Interviewer: The target is a CRISPR-associated protein from Eubacteriales: MNFINLSNHPSSGWGEEQKQAAKQWGTIIDYPFPEVNAQSSTQNIKELAETIVISVLKKNPSAIMCQGEMTLTYQLVKLFKEKGLTVLAACSERKISETILPDGTYQKKAVFQFVKFREY

The starting minibinder is: SEKLERLKELLREAMRKAEEGDYDEVYELEDAIEEVIEEIEDEEAKYYIRQYAEHFLDEGEMLYEEEDEDKKEFAKMLFESFGKQLLNLIEQYV

Designer: Every structure and binding outcome here is predicted, not measured.

Interviewer: Suppose the binder takes Gln51Ser. Its Gln51 rests against target Ile29 and hydrogen-bonds to the backbone of Asp30. Would that be an upgrade?

Designer: No, a predicted downgrade, so the starting design stays. No reliable bound arrangement emerges. Serine may be too short to anchor this version of the interface.

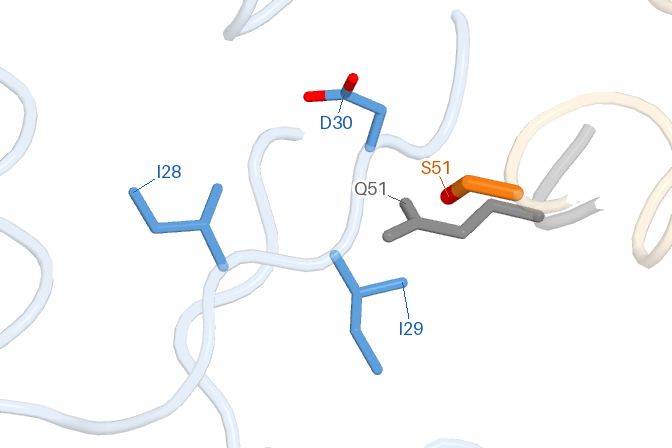
Gln51Ser, with the old side chain in gray, the new in orange, and target Ile28, Ile29 and Asp30 in blue. The close-ups each come from a single predicted structure, whose polar contacts are dashed; the discussion ignores those that don't recur across predictions.

Interviewer: Binder Asp70, on helix 4, has no lasting target contact. If the running best acquires Asp70Arg, which way does binding move?

Designer: Sharply upward, the predictions say, and this becomes the running best. Arg70 hydrogen-bonds to target Asn44 and forms a salt bridge with Glu47. A long, positive side chain probably suits that acidic spot on the target's helix.

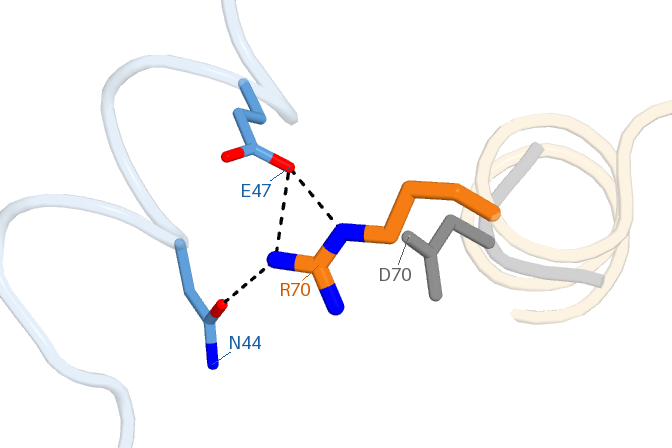
Asp70Arg beside target Asn44 and Glu47.

Interviewer: On helix 3, binder His55 touches target Tyr31 and Lys59, and hydrogen-bonds to Lys59 and the Asp30 backbone. Would I regret ordering His55Phe?

Designer: Probably; predicted binding gets worse, so it is dropped. Phe55 lies against target Ile29, Tyr31, Pro32 and Lys59 but cannot make histidine's hydrogen bonds, which may be the cost. Other contacts shift too: binder Glu54 replaces Asp58 in the salt bridge to target Lys59.

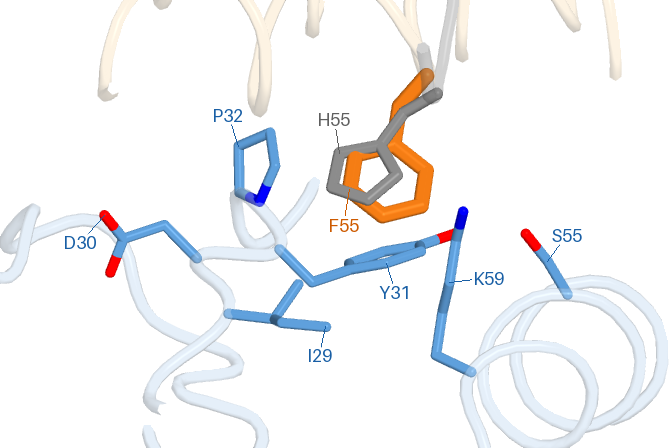
His55Phe with target Ile29 through Pro32, Ser55 and Lys59.

Interviewer: The next step pairs His55Phe with Phe82His. Binder Phe82, on helix 4, sits against target Tyr31 and Pro32. Say whether the pair raises binding.

Designer: It does in the predictions, and both changes carry forward. His82 keeps those contacts and adds a hydrogen bond to the target's Pro32 backbone. Phe55 touches target Ile29, Tyr31 and Lys59, and binder Glu54 again takes over the salt bridge. Since His55Phe alone loses ground, Phe82His makes the difference, plausibly because its ring can both pack and bond.

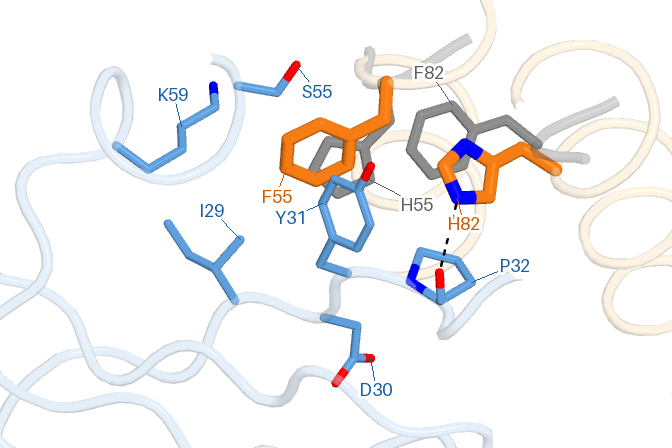
His55Phe and Phe82His with target Ile29 through Pro32, Ser55 and Lys59.

Interviewer: Binder Gln51 now hydrogen-bonds to the target backbone at Ile28 and Asp30. Is Gln51Ser expected to enhance or reduce affinity here?

Designer: Expected to do neither, so Gln51 stays. Serine keeps the bond to target Asp30, while binder Tyr48 gains one to target Lys19. The remodelled interface may depend less on glutamine's reach, so a change's effect can depend on its surroundings.

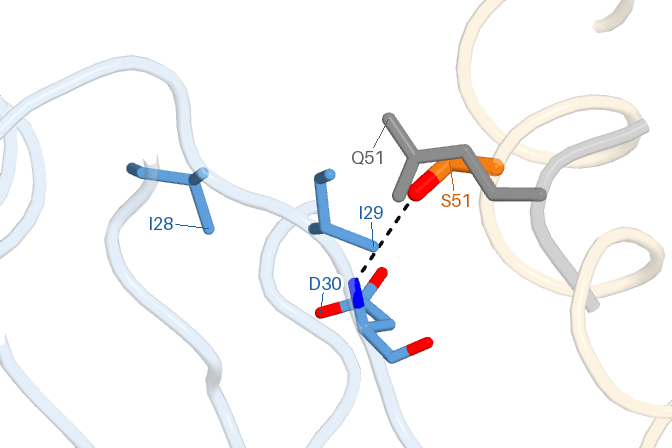
Gln51Ser beside target Ile28, Ile29 and Asp30.

Interviewer: Binder Gln85 touches target Pro32 and hydrogen-bonds to Asn8 and the Phe33 backbone. Would swapping in Gln85Tyr be an upgrade?

Designer: No, the prediction is more of a wash, and Gln85 stays. Tyrosine leans on target Asn8 and Pro32 without those bonds. Ring packing perhaps repays what is lost.

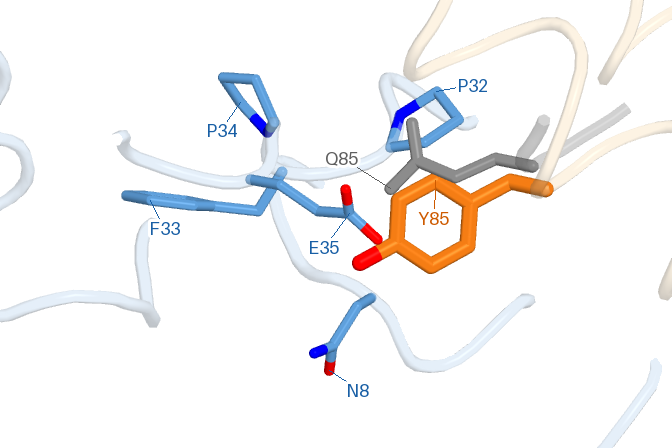
Gln85Tyr with target Asn8 and Pro32 through Glu35.

Interviewer: Binder Met77 only grazes target Ser40. With Met77Val, which direction would binding go?

Designer: Upward, as modelled, and the change joins the running best. Val77 merely brushes target Leu48, so its own contacts explain little. Its binder neighbour Leu78 gains contact with target Thr51, suggesting that a smaller side chain lets helix 4 settle more snugly.

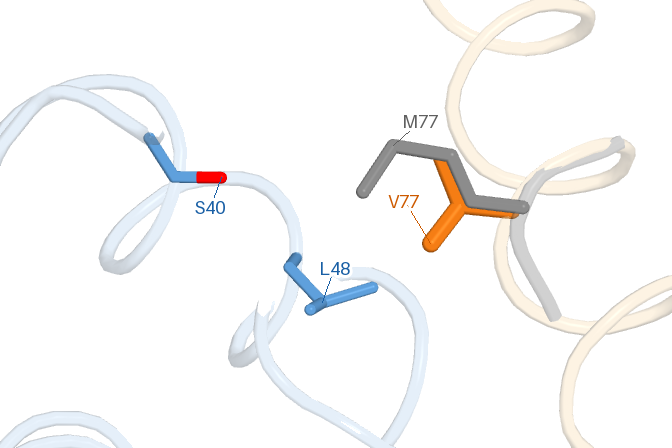
Met77Val near target Ser40 and Leu48.

Interviewer: Binder Phe55 and His82 both meet target Tyr31, with His82 also bonded to the Pro32 backbone. Would I regret ordering Phe55Gln with His82Ala?

Designer: Probably; computed binding gets far worse, and neither is kept. Gln55 hydrogen-bonds to target Tyr31 and Ser55, but Ala82 scarcely reaches Pro32. Removing both rings likely hollows out the interface, though the blame cannot be divided between the changes.

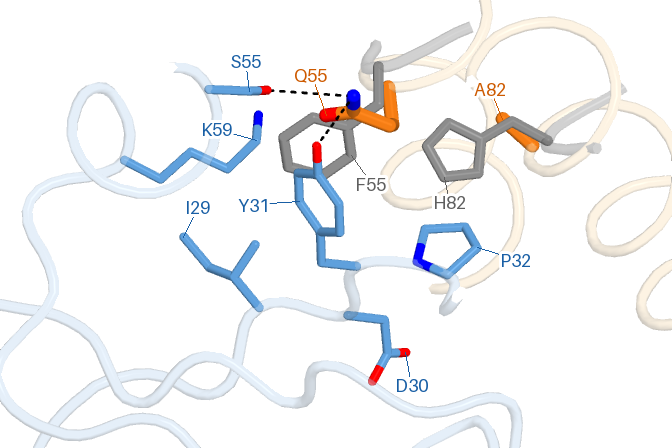
Phe55Gln and His82Ala with target Ile29 through Pro32, Ser55 and Lys59.

Interviewer: Take His82Phe alone, replacing the histidine that lies on target Tyr31 and bonds to Pro32. Does that raise binding?

Designer: It doesn't; it lowers predicted binding greatly, so His82 stays. Phenylalanine still touches both residues, but the backbone bond disappears, and binder Phe55 loses target Ile29. Packing alone seems insufficient here, at least alongside Phe55.

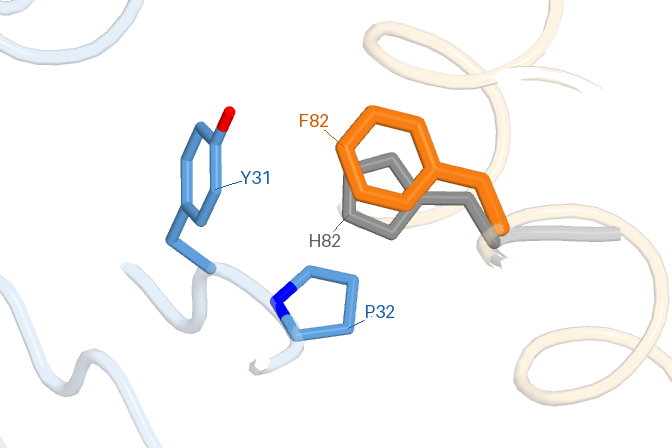
His82Phe beside target Tyr31 and Pro32.

Interviewer: Binder Arg70 engages target Asn44 and Glu47. Is Arg70Glu expected to be affinity-enhancing or affinity-reducing?

Designer: Expected to be reducing, and it is set aside. The hydrogen bond and salt bridge vanish, and Glu70 puts a negative charge near target Glu47, where repulsion is likely.

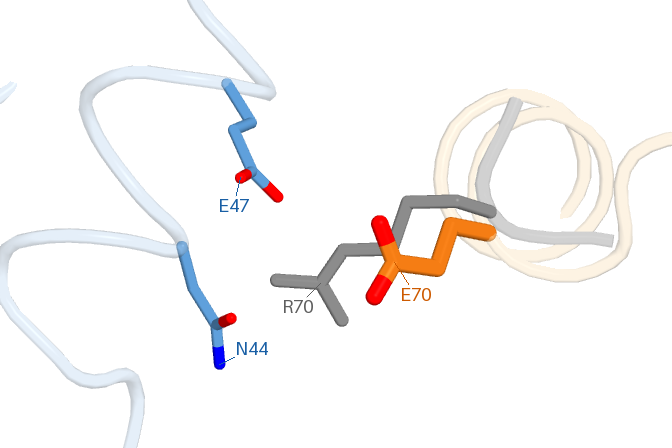
Arg70Glu beside target Asn44 and Glu47.

Interviewer: Suppose that same arginine goes back to the starting residue, Arg70Asp. An upgrade?

Designer: No, a computed downgrade, so Arg70 remains. Aspartate finds no stable partner on the target. Both acids forfeit arginine's interactions, so that loss may matter even without close repulsion.

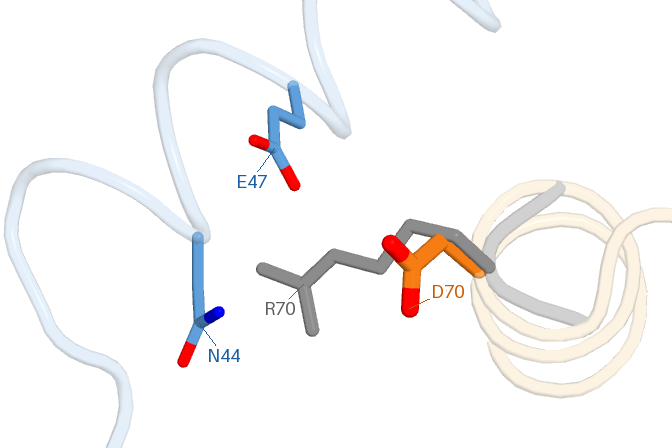
Arg70Asp with target Asn44 and Glu47.

Interviewer: Binder Tyr47 just skims target Thr27 and Ile28. If the running best acquires Tyr47Phe, where does binding move?

Designer: Downward, by prediction, and Tyr47 stays. Phe47 makes no persistent target contact. Only a hydroxyl is removed, and the contacts don't explain why it matters.

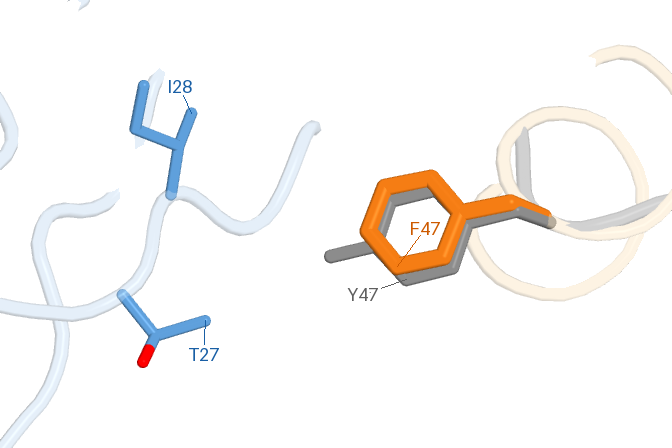
Tyr47Phe near target Thr27 and Ile28.

Interviewer: Binder Leu89 rests on Pro10 in a target loop. Is Leu89Glu something I'd regret ordering?

Designer: Probably; modelled binding is far worse, so Leu89 stays. Glu89 hydrogen-bonds to target Ser12 but gives up Pro10, and binder Gln51 loses its bond to target Asp30. A charged group is costly to pull out of water and probably substitutes poorly for hydrophobic packing.

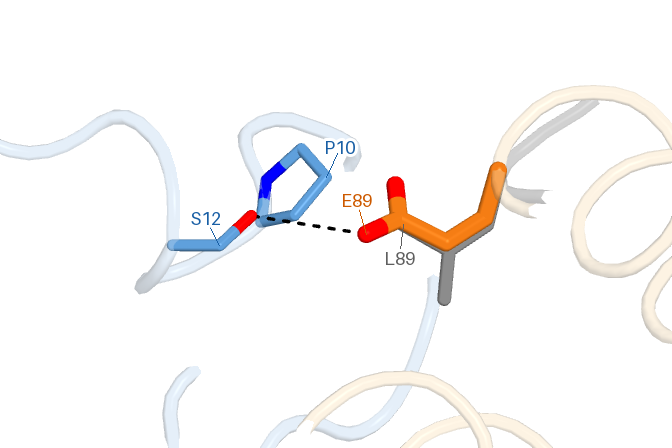
Leu89Glu beside target Pro10 and Ser12.

Interviewer: Binder Ser81 touches target Pro34 and hydrogen-bonds to the Glu35 backbone, while binder Tyr47 skims target Thr27 and Ile28. Say whether Tyr47Arg with Ser81Phe raises binding.

Designer: It doesn't; predicted binding falls, and both are dropped. Arg47 holds no target contact. Phe81 spreads over the target from Pro32 to Glu35 but loses the backbone bond. That loss, the added bulk or the missing tyrosine could each be responsible.

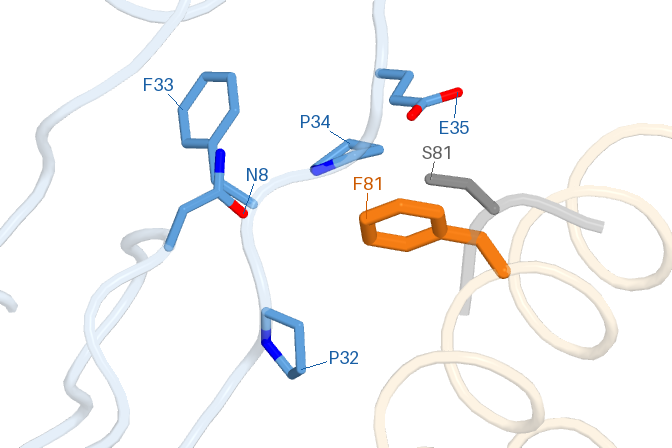
Ser81Phe with target Asn8 and Pro32 through Glu35.

Interviewer: Binder Leu78 nestles among target Pro34, Leu48, Thr51 and Ile52. Should Leu78Tyr enhance or reduce affinity?

Designer: It is expected to reduce it greatly, so Leu78 stays. The complex has no trustworthy predicted arrangement. Tyrosine is probably too large, and its tip too polar, for this mostly hydrophobic pocket.

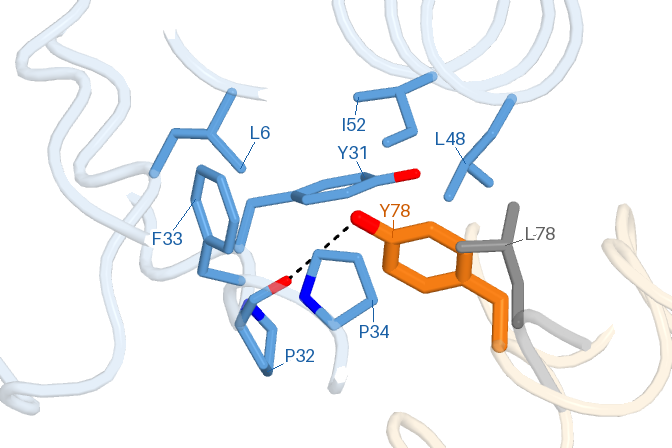
Leu78Tyr with target Leu6, Tyr31 through Pro34, Leu48 and Ile52.

Interviewer: Binder Glu54 forms a salt bridge with target Lys59. Suppose someone swaps in Glu54Asn. Would that be an upgrade?

Designer: No, a predicted wash, and Glu54 stays. Asn54 has no lasting target contact, so the bridge seems to add little, perhaps because water competes for both charges.

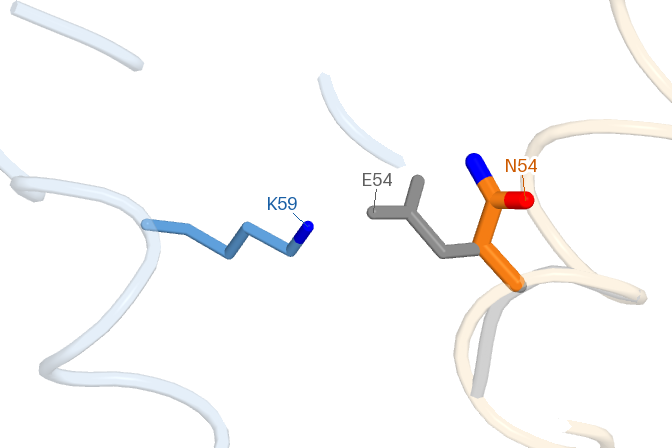
Glu54Asn near target Lys59.

Interviewer: Which design comes out best overall?

Designer: The one carrying His55Phe, Asp70Arg, Met77Val and Phe82His. It is predicted to bind far better than the start, with a confidently modelled interface. Its sequence is: SEKLERLKELLREAMRKAEEGDYDEVYELEDAIEEVIEEIEDEEAKYYIRQYAEFFLDEGEMLYEEEDERKKEFAKVLFESHGKQLLNLIEQYV

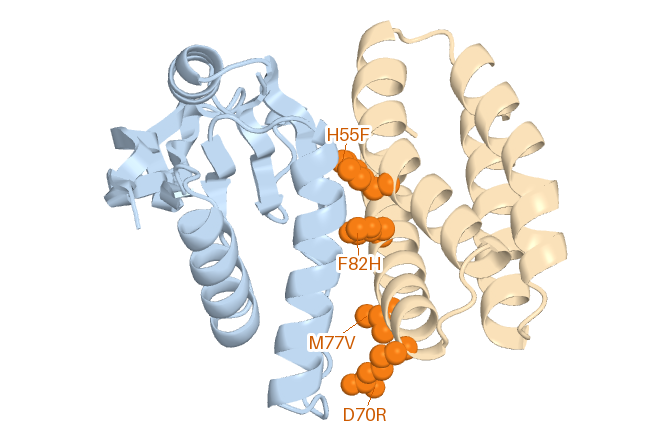
The final complex, with the target pale blue, the binder pale orange and side chains that differ from the start as orange spheres.

Interviewer: What does this target want from a binder?

Designer: The predictions favor helices 3 and 4 covering the target's strand and loop from Ile28 to Glu35, and its helix from Asn44 to Ile52.

For packing, they favor leucine at binder position 78 in the hydrophobic pocket, leucine at 89 against target Pro10, and a compact valine at 77. Binder Tyr48, Tyr52 and Phe74 also line the interface, though no step changes them.

For polar contacts, they favor arginine at binder position 70, facing target Glu47, and histidine at 82, bonding to the target's Pro32 backbone. Binder Phe55 works alongside His82 but shows no benefit alone. Binder Tyr47 is worth keeping, as is Ser81 on weaker evidence, while positions 54 and 85, and 51 in some settings, allow a substitution.

They disfavor acids at binder positions 70 and 89, tyrosine at 78, and stripping the rings from 55 and 82 together.